# Fitting a helical minibinder to hydrogenase 3 maturation protease

How does a binder cover an oily patch that is hemmed in by charges of both signs? That is the problem at this site on hydrogenase 3 maturation protease from Bacteroidota. Nonpolar side chains from a helix and its neighboring strands lie beside lysines, aspartates and glutamates, and covering a charged group without offering it a partner carries a cost.

Our minibinder has 68 residues and meets the site with its first and third helices. Every structure and binding outcome here comes from computational prediction, with nothing measured in the lab.

Target sequence: MLFVGIGNVLKRDDGVGVFISQNLEKNASVDALTVEVSIENYIGKINSLAPEKLILIDCVDFGKDAGYYKLTDLNTMRDFTTNTHNISLGRLKDLFVVDDIKVLGIQPGDVSFGEGLTQDVEKTAFEVLRIITQQLQHKNN

Starting binder: SEREEALRIALRYYYAIADAGDGSEEEDERLLREAREDLEEALPDPEDVEEMMREFRRSLARARRRRQ

Backbone model:
Amino acid sequence: MLFVGIGNVLKRDDGVGVFISQNLEKNASVDALTVEVSIENYIGKINSLAPEKLILIDCVDFGKDAGYYKLTDLNTMRDFTTNTHNISLGRLKDLFVVDDIKVLGIQPGDVSFGEGLTQDVEKTAFEVLRIITQQLQHKNN
Amino acid sequence: SEREEALRIALRYYYAIADAGDGSEEEDERLLREAREDLEEALPDPEDVEEMMREFRRSLARARRRRQ
């Protein structure tokens, strides 16, 4: 299973996927890759890693409160949401060798120009990090 | 919270489906039964349980195709 962090750290909460994946990369028990806004440049690398499942961590507009998150099949995300990130990911999916692609979508509060997460989204980012790390602890021991 | 439990259960069973390398249909059905039990204990809304069960079945169907 490979976690892939997507987003723009210069657009407040739009950087949440990158925040999570950069922290996961510090943990040897987790396979993670940070691609920021350039996932299309990493297709070859992702395919060479040959993960059985791909989990894309990205900012998604669910129409919910800031910090809401949901793990969903990429194809279901395309049908449910039409935001620019989801449309781009849907068009790229056929270039991946892996066919099991999920999106861990996080609802932004603020995506204006600037660095740093809003309070609700930052809280969610740490919650997600804890959950992912706890599920993988047995691999170290 | 329900959202936290949903993610925890999803990751547990996505890893279990990935690790089921010899994947008999009987083992696959056992994994789905266990996943449903965990979801029903954690999620009070039956529609949320069914949504996640659909996701697990999709993931399992993809794993079965790779083994064929």

Each design makes substitutions in the binder and is compared with the parent sequence, meaning the best one found up to that point.

1. The Leu7Val + Arg8Gln form of the binder is predicted to grip the target far less tightly. In the first helix, Leu7 nestles against the target's Tyr69, Leu71 and Ile131, whereas the shorter valine reaches only Tyr69. Gln8 settles against Ile131, which Arg8 only grazes, and salt bridges to the target's Lys70 and Asp73 vanish elsewhere as one to Asp99 is gained. Lost nonpolar contact at position 7 is the likely cause, though the substitutions are not tested separately.

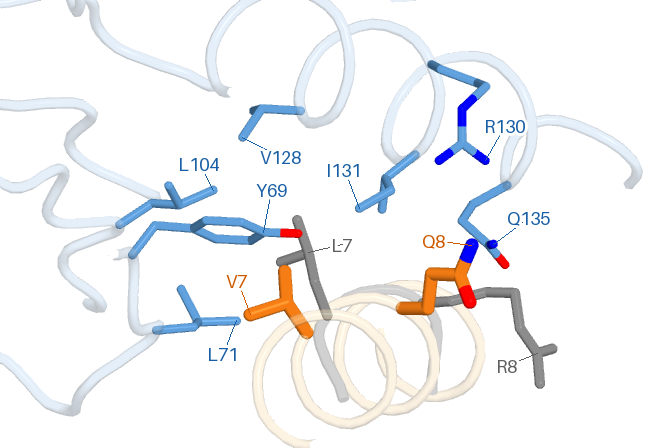
Leu7Val + Arg8Gln near the target's Tyr69, Leu71 and Ile131, with old side chains in gray, new ones in orange and target residues in blue. The close-ups each come from a single predicted structure, whose polar contacts are dashed; some don't hold up in repeat predictions, and the text doesn't count them.

2. For Glu55Gln, the predicted binding verdict is steady. Glu55, in the third helix, hydrogen bonds to the backbone of the target's Asp73 but sits close to that residue's negative charge. Glutamine removes the repulsion, bonds to the backbone of Leu71 instead and leans on Thr72. The trade appears to be even, and the parent sequence stays.

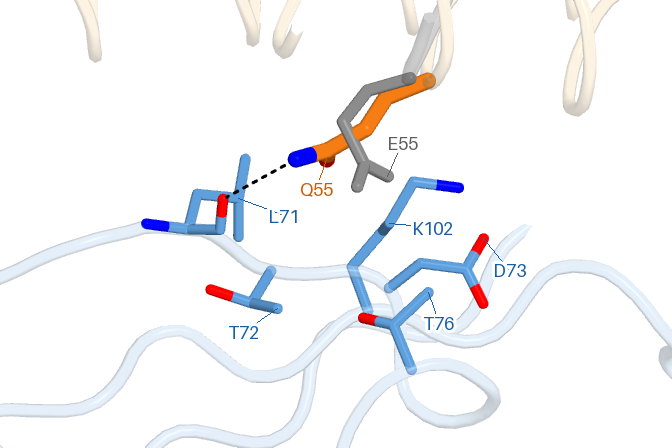
Glu55Gln beside the target's Leu71, Thr72 and Asp73.

3. With Leu11Ala + Tyr15Arg, the binder is expected to bind much less avidly. In the parent sequence, Leu11 fits against the target's Phe3, Ile132 and Gln135, while Tyr15 covers Met1, Leu136 and Lys139. The variant cannot be placed reliably, so its contacts are unknown. Alanine plausibly leaves a hollow, and arginine would bring positive charge toward Lys139.

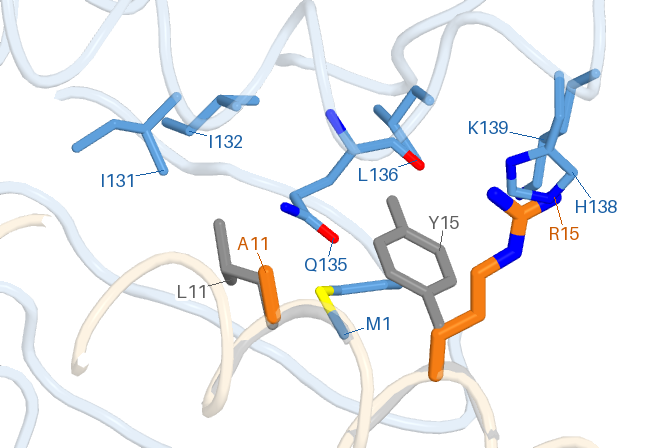
Leu11Ala + Tyr15Arg overlaid on the parent's pose, near the target's Met1, Ile132, Leu136 and Lys139.

4. With Glu4Tyr + Tyr15Val + Glu51Trp + Arg65Asp in place, predicted binding falls sharply. No dependable complex emerges. The substitutions remove the acids that pair Glu4 with the target's Arg130 and Glu51 with its Lys70, shrink the side chain at 15, and put an acid near the target's Asp99. Any of these could contribute.

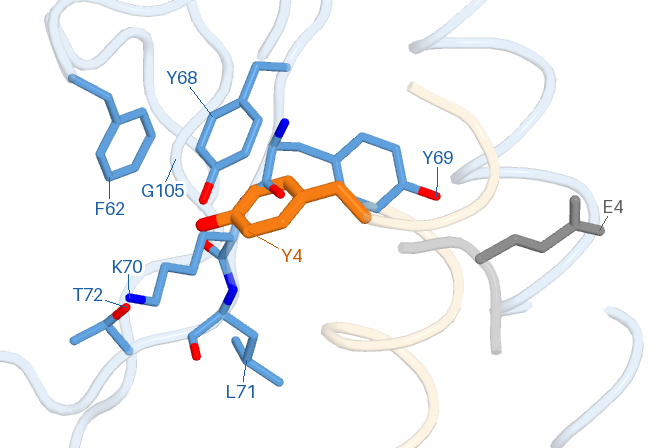
Glu4Tyr overlaid on the parent's pose, with the target's Tyr68, Tyr69, Lys70 and Leu71.

5. Carrying Ser59Lys, the binder is predicted to bind far worse than the parent sequence. Ser59, in the third helix, hydrogen bonds to the target's Lys53 and Asp100. Lysine might seem a good partner for that aspartate, but the variant finds no convincing position on the target. A long, positive side chain probably fits poorly in a spot suited to a small hydroxyl, with the target's Lys53 and Lys102 nearby.

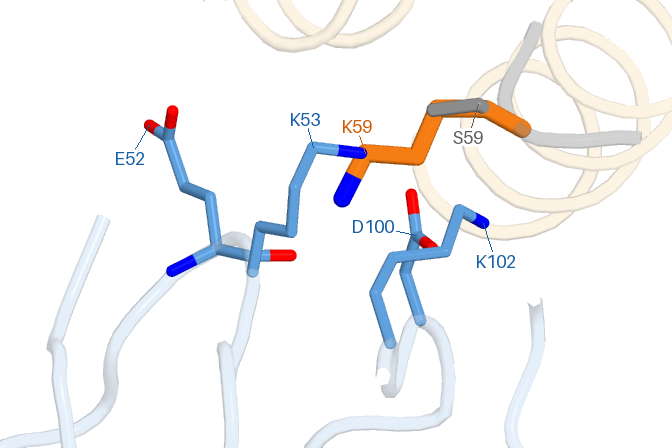
Ser59Lys overlaid on the parent's pose, among the target's Lys53, Asp100 and Lys102.

6. The modelled effect of Arg8Glu + Tyr15His + Glu55His + Arg62Lys is a large drop in target engagement. The parent's Arg62 forms salt bridges with the target's Asp73 and Asp100 and bonds to the backbone of Asp99, a network that lysine may struggle to reproduce. Histidine also offers less nonpolar surface than Tyr15. With the variant's placement uncertain, no single substitution can be blamed.

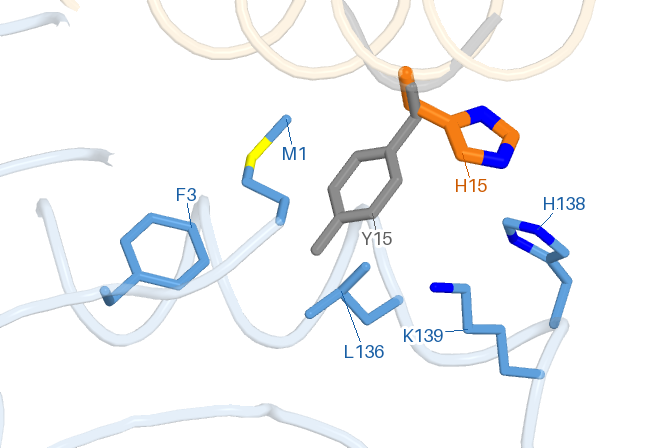
Tyr15His overlaid on the parent's pose, near the target's Met1, Leu136 and Lys139.

7. The Glu55Asp form is predicted to grip the target more tightly. Shorter by one methylene, the acid gives up its backbone hydrogen bond to the target's Asp73 and forms a salt bridge with Lys102, although it lies near the negative charges of Asp73 and Asp100. Since neutral glutamine made little difference, finding a positive partner may matter more here than escaping repulsion. Other contacts shift too, with the binder's Leu7 exchanging the target's Leu71 for Leu104. This becomes the parent sequence.

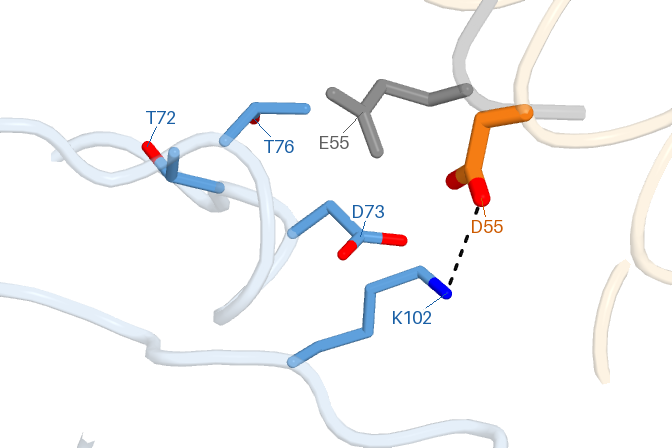
Glu55Asp with the target's Asp73 and Lys102.

8. For Arg3Pro + Ala10Gln, the computed binding verdict is improved. Pro3 rests against the target's Tyr68 and Tyr69 as arginine did, and proline is generally comfortable at the start of a helix. Where Ala10 only brushes the target's Leu71, Gln10 lies against it and hydrogen bonds to its backbone. The binder's Leu7 also returns to Leu71, while contacts with the target's Leu104 and Phe3 lapse. The new hydrogen bond is an attractive explanation, but the credit belongs to the pair, and both carry forward.

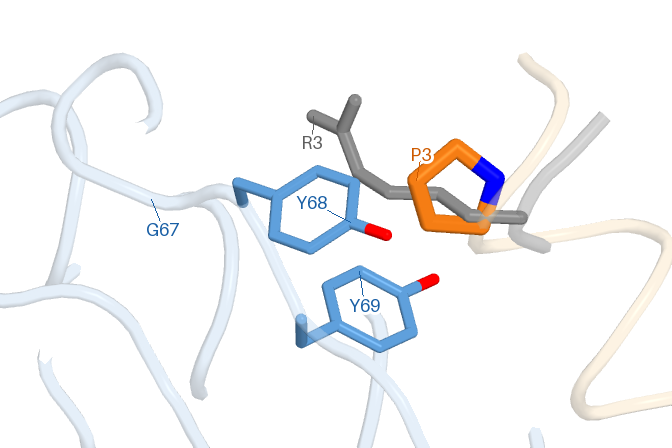
Arg3Pro beside the target's Gly67, Tyr68 and Tyr69.

9. With Gln10Glu + Tyr15Leu + Ala18Leu + Arg62Lys, the predictions suggest much less avid binding. The variant has no trustworthy pose. Glutamate lacks the amide hydrogens that Gln10 can offer the backbone of the target's Leu71, and lysine may weaken Arg62's links to the target's Asp99 and Asp100. The leucines reshape the far end of the first helix, where Ala18 has no lasting contact, but their effects cannot be separated from the rest.

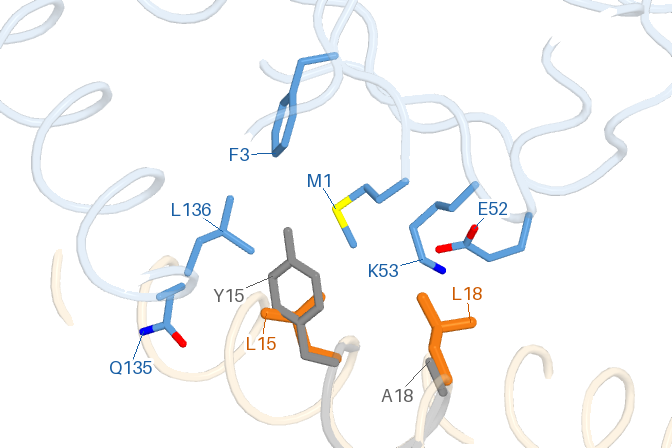
Tyr15Leu + Ala18Leu overlaid on the parent's pose, near the target's Met1, Glu52, Lys53 and Leu136.

10. With Glu4Ile + Asp48Lys in place, computed binding falls steeply. Ile4 keeps the backbone hydrogen bond to the target's Tyr69 and still touches Glu127, now without charge repulsion, but loses Ile131. Neither aspartate nor lysine at binder position 48 holds a steady contact, and the binder's Leu11 regains the target's Phe3. These modest changes do not explain so large a drop.

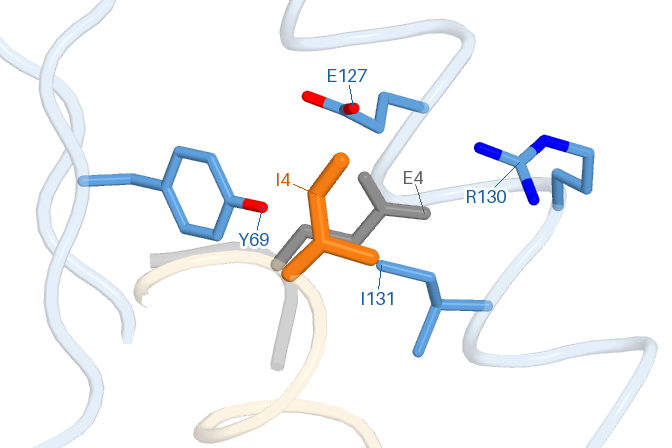
Glu4Ile among the target's Tyr69, Glu127, Arg130 and Ile131.

11. Carrying Arg8Trp + Leu11Glu + Tyr15Ile + Arg66His, the binder is expected to bind far worse than the parent sequence. Its position on the target is unresolved. Leu11Glu is a natural suspect, because it would push a charge against the target's nonpolar Ile132. The same design also replaces Arg8, which hydrogen bonds to the target's Gln134, and alters the side chains that meet its Leu136 and Glu52.

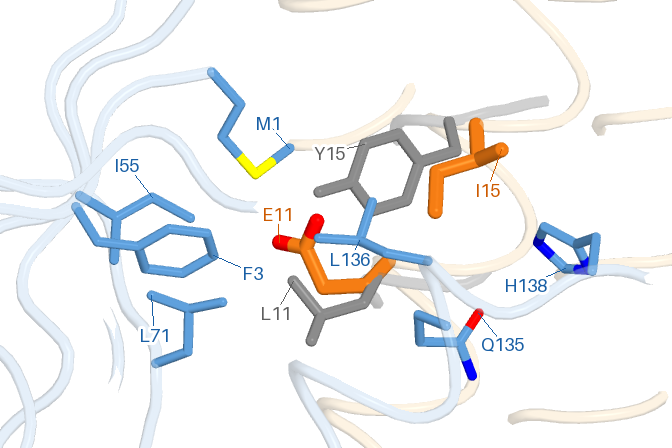
Leu11Glu + Tyr15Ile overlaid on the parent's pose, near the target's Met1, Phe3, Gln135 and Leu136.

12. The predicted effect of Tyr14Leu + Tyr15Leu + Asp28Gln + Arg62Phe is improved target engagement. Leu14 keeps tyrosine's contacts with the target's Lys53 and Lys102 but lets go of Met1 and Leu71. Leu15 retains the target's Met1, Gln135 and Leu136 and adds Lys139. Phe62 lies against the target's Asp99 and Asp100 without arginine's salt bridges or its repulsion from Lys102, while position 28, in the second helix, stays clear of the interface. Lys102 also switches binder partners, from Asp55 to Ser59. A better fit of nonpolar surfaces may outweigh the lost charge pairs, though no substitution is isolated. All four enter the parent sequence, and Leu15's presence suggests that it was not, by itself, the trouble in design 9.

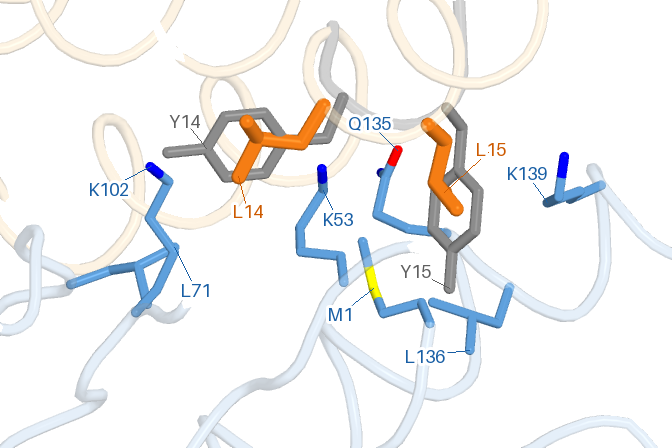
Tyr14Leu + Tyr15Leu with the target's Met1, Lys53, Lys102, Leu136 and Lys139.

13. The Asp55Lys form is predicted to grip far less tightly. In the current parent, Asp55's only notable interaction is repulsion from the target's Asp73, so reversing the charge looks helpful on paper. Yet the variant cannot be docked with confidence. The target's Lys102 is also close, which may be why this position accepts acids and a neutral amide but not lysine.

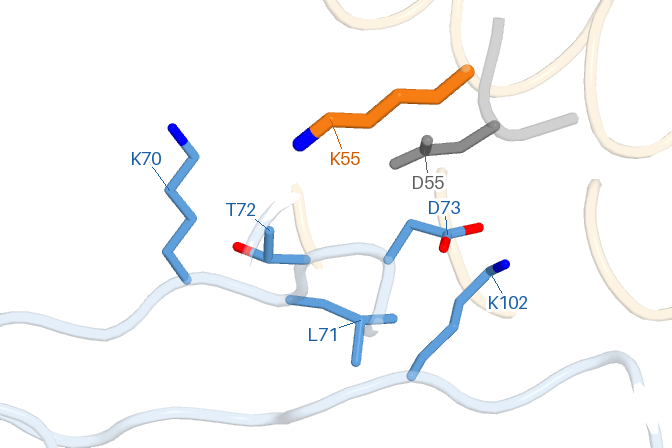
Asp55Lys overlaid on the parent's pose, near the target's Lys70, Asp73 and Lys102.

14. For Asp48Glu, the modelled binding verdict is steady. Asp48, in the third helix, has no regular partner, while the longer glutamate reaches the target's Lys70 to form a salt bridge. The gain may be small because the binder's Glu51 already pairs with that lysine, and the binder's Arg8 now approaches the target's like-charged Arg130. The parent sequence is kept.

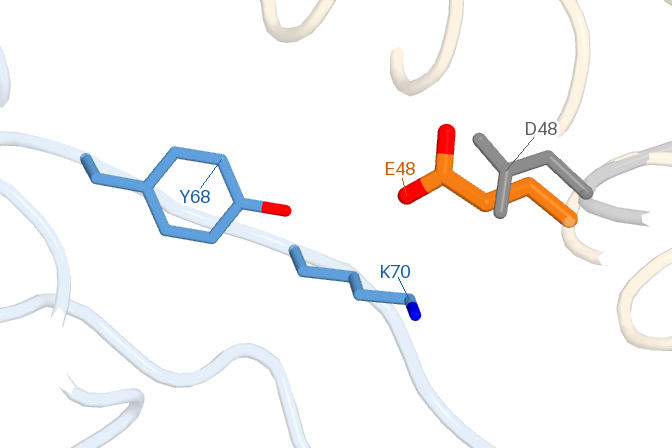
Asp48Glu with the target's Tyr68 and Lys70.

15. With Leu11Met + Leu14Arg, the binder is expected to bind much less avidly. No reliable arrangement is found. Leu14 lies against the target's Lys53 and Lys102, so arginine would set a positive charge between two others. Methionine remains nonpolar but may fit the target's Ile132 and Gln135 less snugly than Leu11. Repulsion is the simpler explanation, though it is not tested alone.

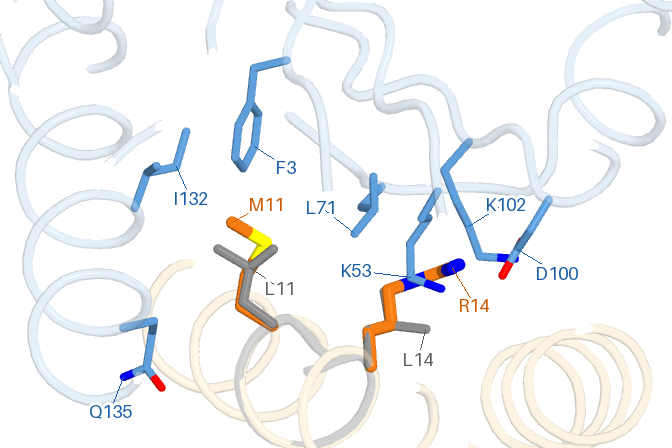
Leu11Met + Leu14Arg overlaid on the parent's pose, near the target's Lys53, Lys102, Ile132 and Gln135.

16. With Ala18Glu in place, predicted binding stays level. Alanine only skims the target's Glu52. Glutamate reaches both Glu52 and Lys53, forming a salt bridge with the lysine while crowding the acid. Attraction and repulsion may roughly cancel, and the substitution is not kept.

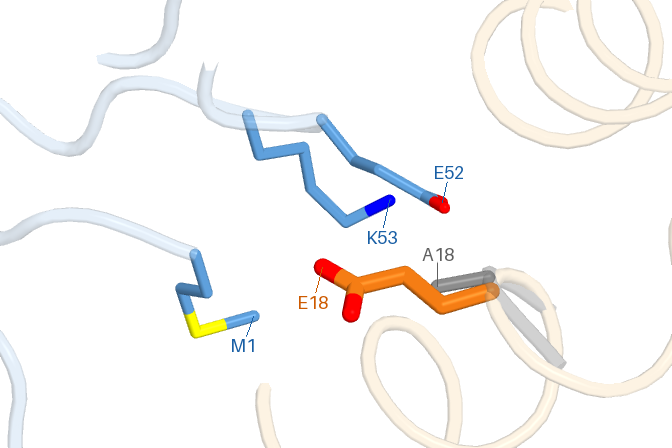
Ala18Glu near the target's Met1, Glu52 and Lys53.

17. Carrying Arg12Lys, the binder is predicted to bind like the parent sequence. Both side chains make only glancing contact with the target's Gln135, and both are positive. This edge of the first helix seems indifferent to the exchange, so Arg12 stays.

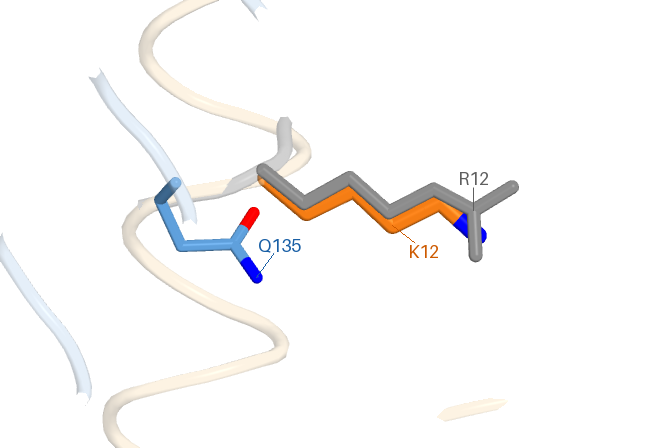
Arg12Lys beside the target's Gln135.

18. The computed effect of Arg12Lys + Ala18Glu is target engagement comparable to the parent's. Lys12 remains at the fringe, and Glu18 now forms salt bridges with the target's Lys53 and Lys139 while still sitting against Glu52. Exposed charge pairs compete with water, which may explain why the extra bridge brings no clear benefit. Neither substitution is kept.

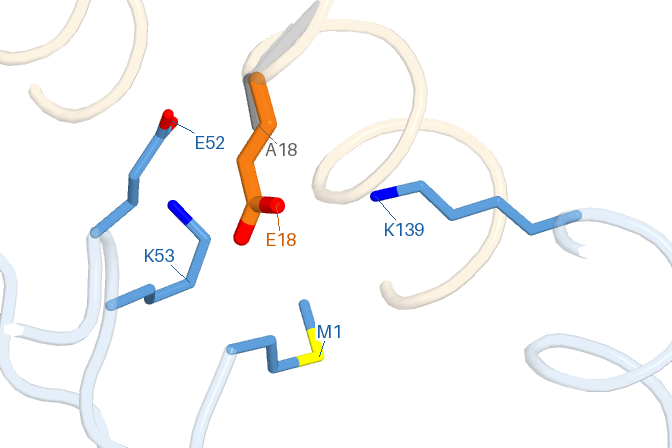
Ala18Glu with the target's Glu52, Lys53 and Lys139.

The best overall is design 12, which carries Arg3Pro + Ala10Gln + Tyr14Leu + Tyr15Leu + Asp28Gln + Glu55Asp + Arg62Phe. It is predicted to bind far better than the starting binder, with a confidently modelled interface.

Final binder: SEPEEALRIQLRYLLAIADAGDGSEEEQERLLREAREDLEEALPDPEDVEEMMRDFRRSLAFARRRRQ

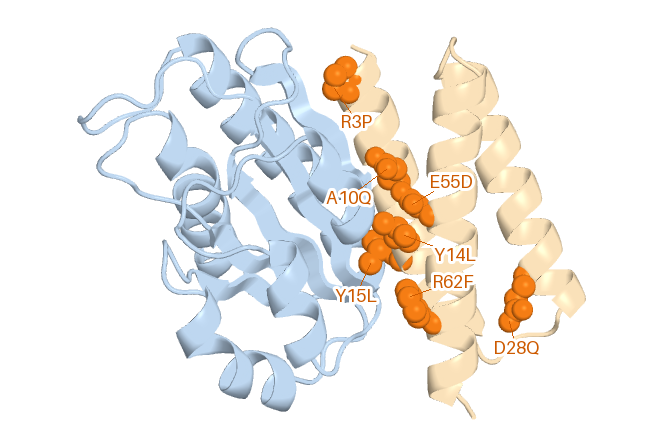
The whole final complex, with the target in pale blue, the binder in pale orange and side chains that differ from the start as orange spheres.

What does this target want? The predictions favor a row of leucines along the binder's first helix. Leu7 sits among the target's Tyr69, Leu71, Leu104, Val128 and Ile131, Leu11 meets Ile132 and Gln135, Leu14 lies against Lys53 and Lys102, and Leu15 covers Met1 and Leu136. Alongside them, the binder's Pro3 rests on the target's Tyr68 and Tyr69, while Glu4 and Gln10 hydrogen bond to Tyr69 and the Leu71 backbone.

On the third helix, the predictions favor a short acid at 55 and a small hydrogen-bonding side chain at 59, and they accept phenylalanine at 62 against the target's Asp99 and Asp100. The binder's Asp19, Glu51, Arg58 and Arg65 supply salt bridges to the target's Lys139, Lys70, Asp73 and Asp99, respectively, but further bridges from positions 18 and 48 bring no clear predicted gain.

The clearest thing to avoid is lysine at binder position 55 or 59, near the target's own lysines. The predictions also argue against shrinking Leu7 or Leu11, or putting a charge at 11 or 14, although that evidence comes from designs with several substitutions at once.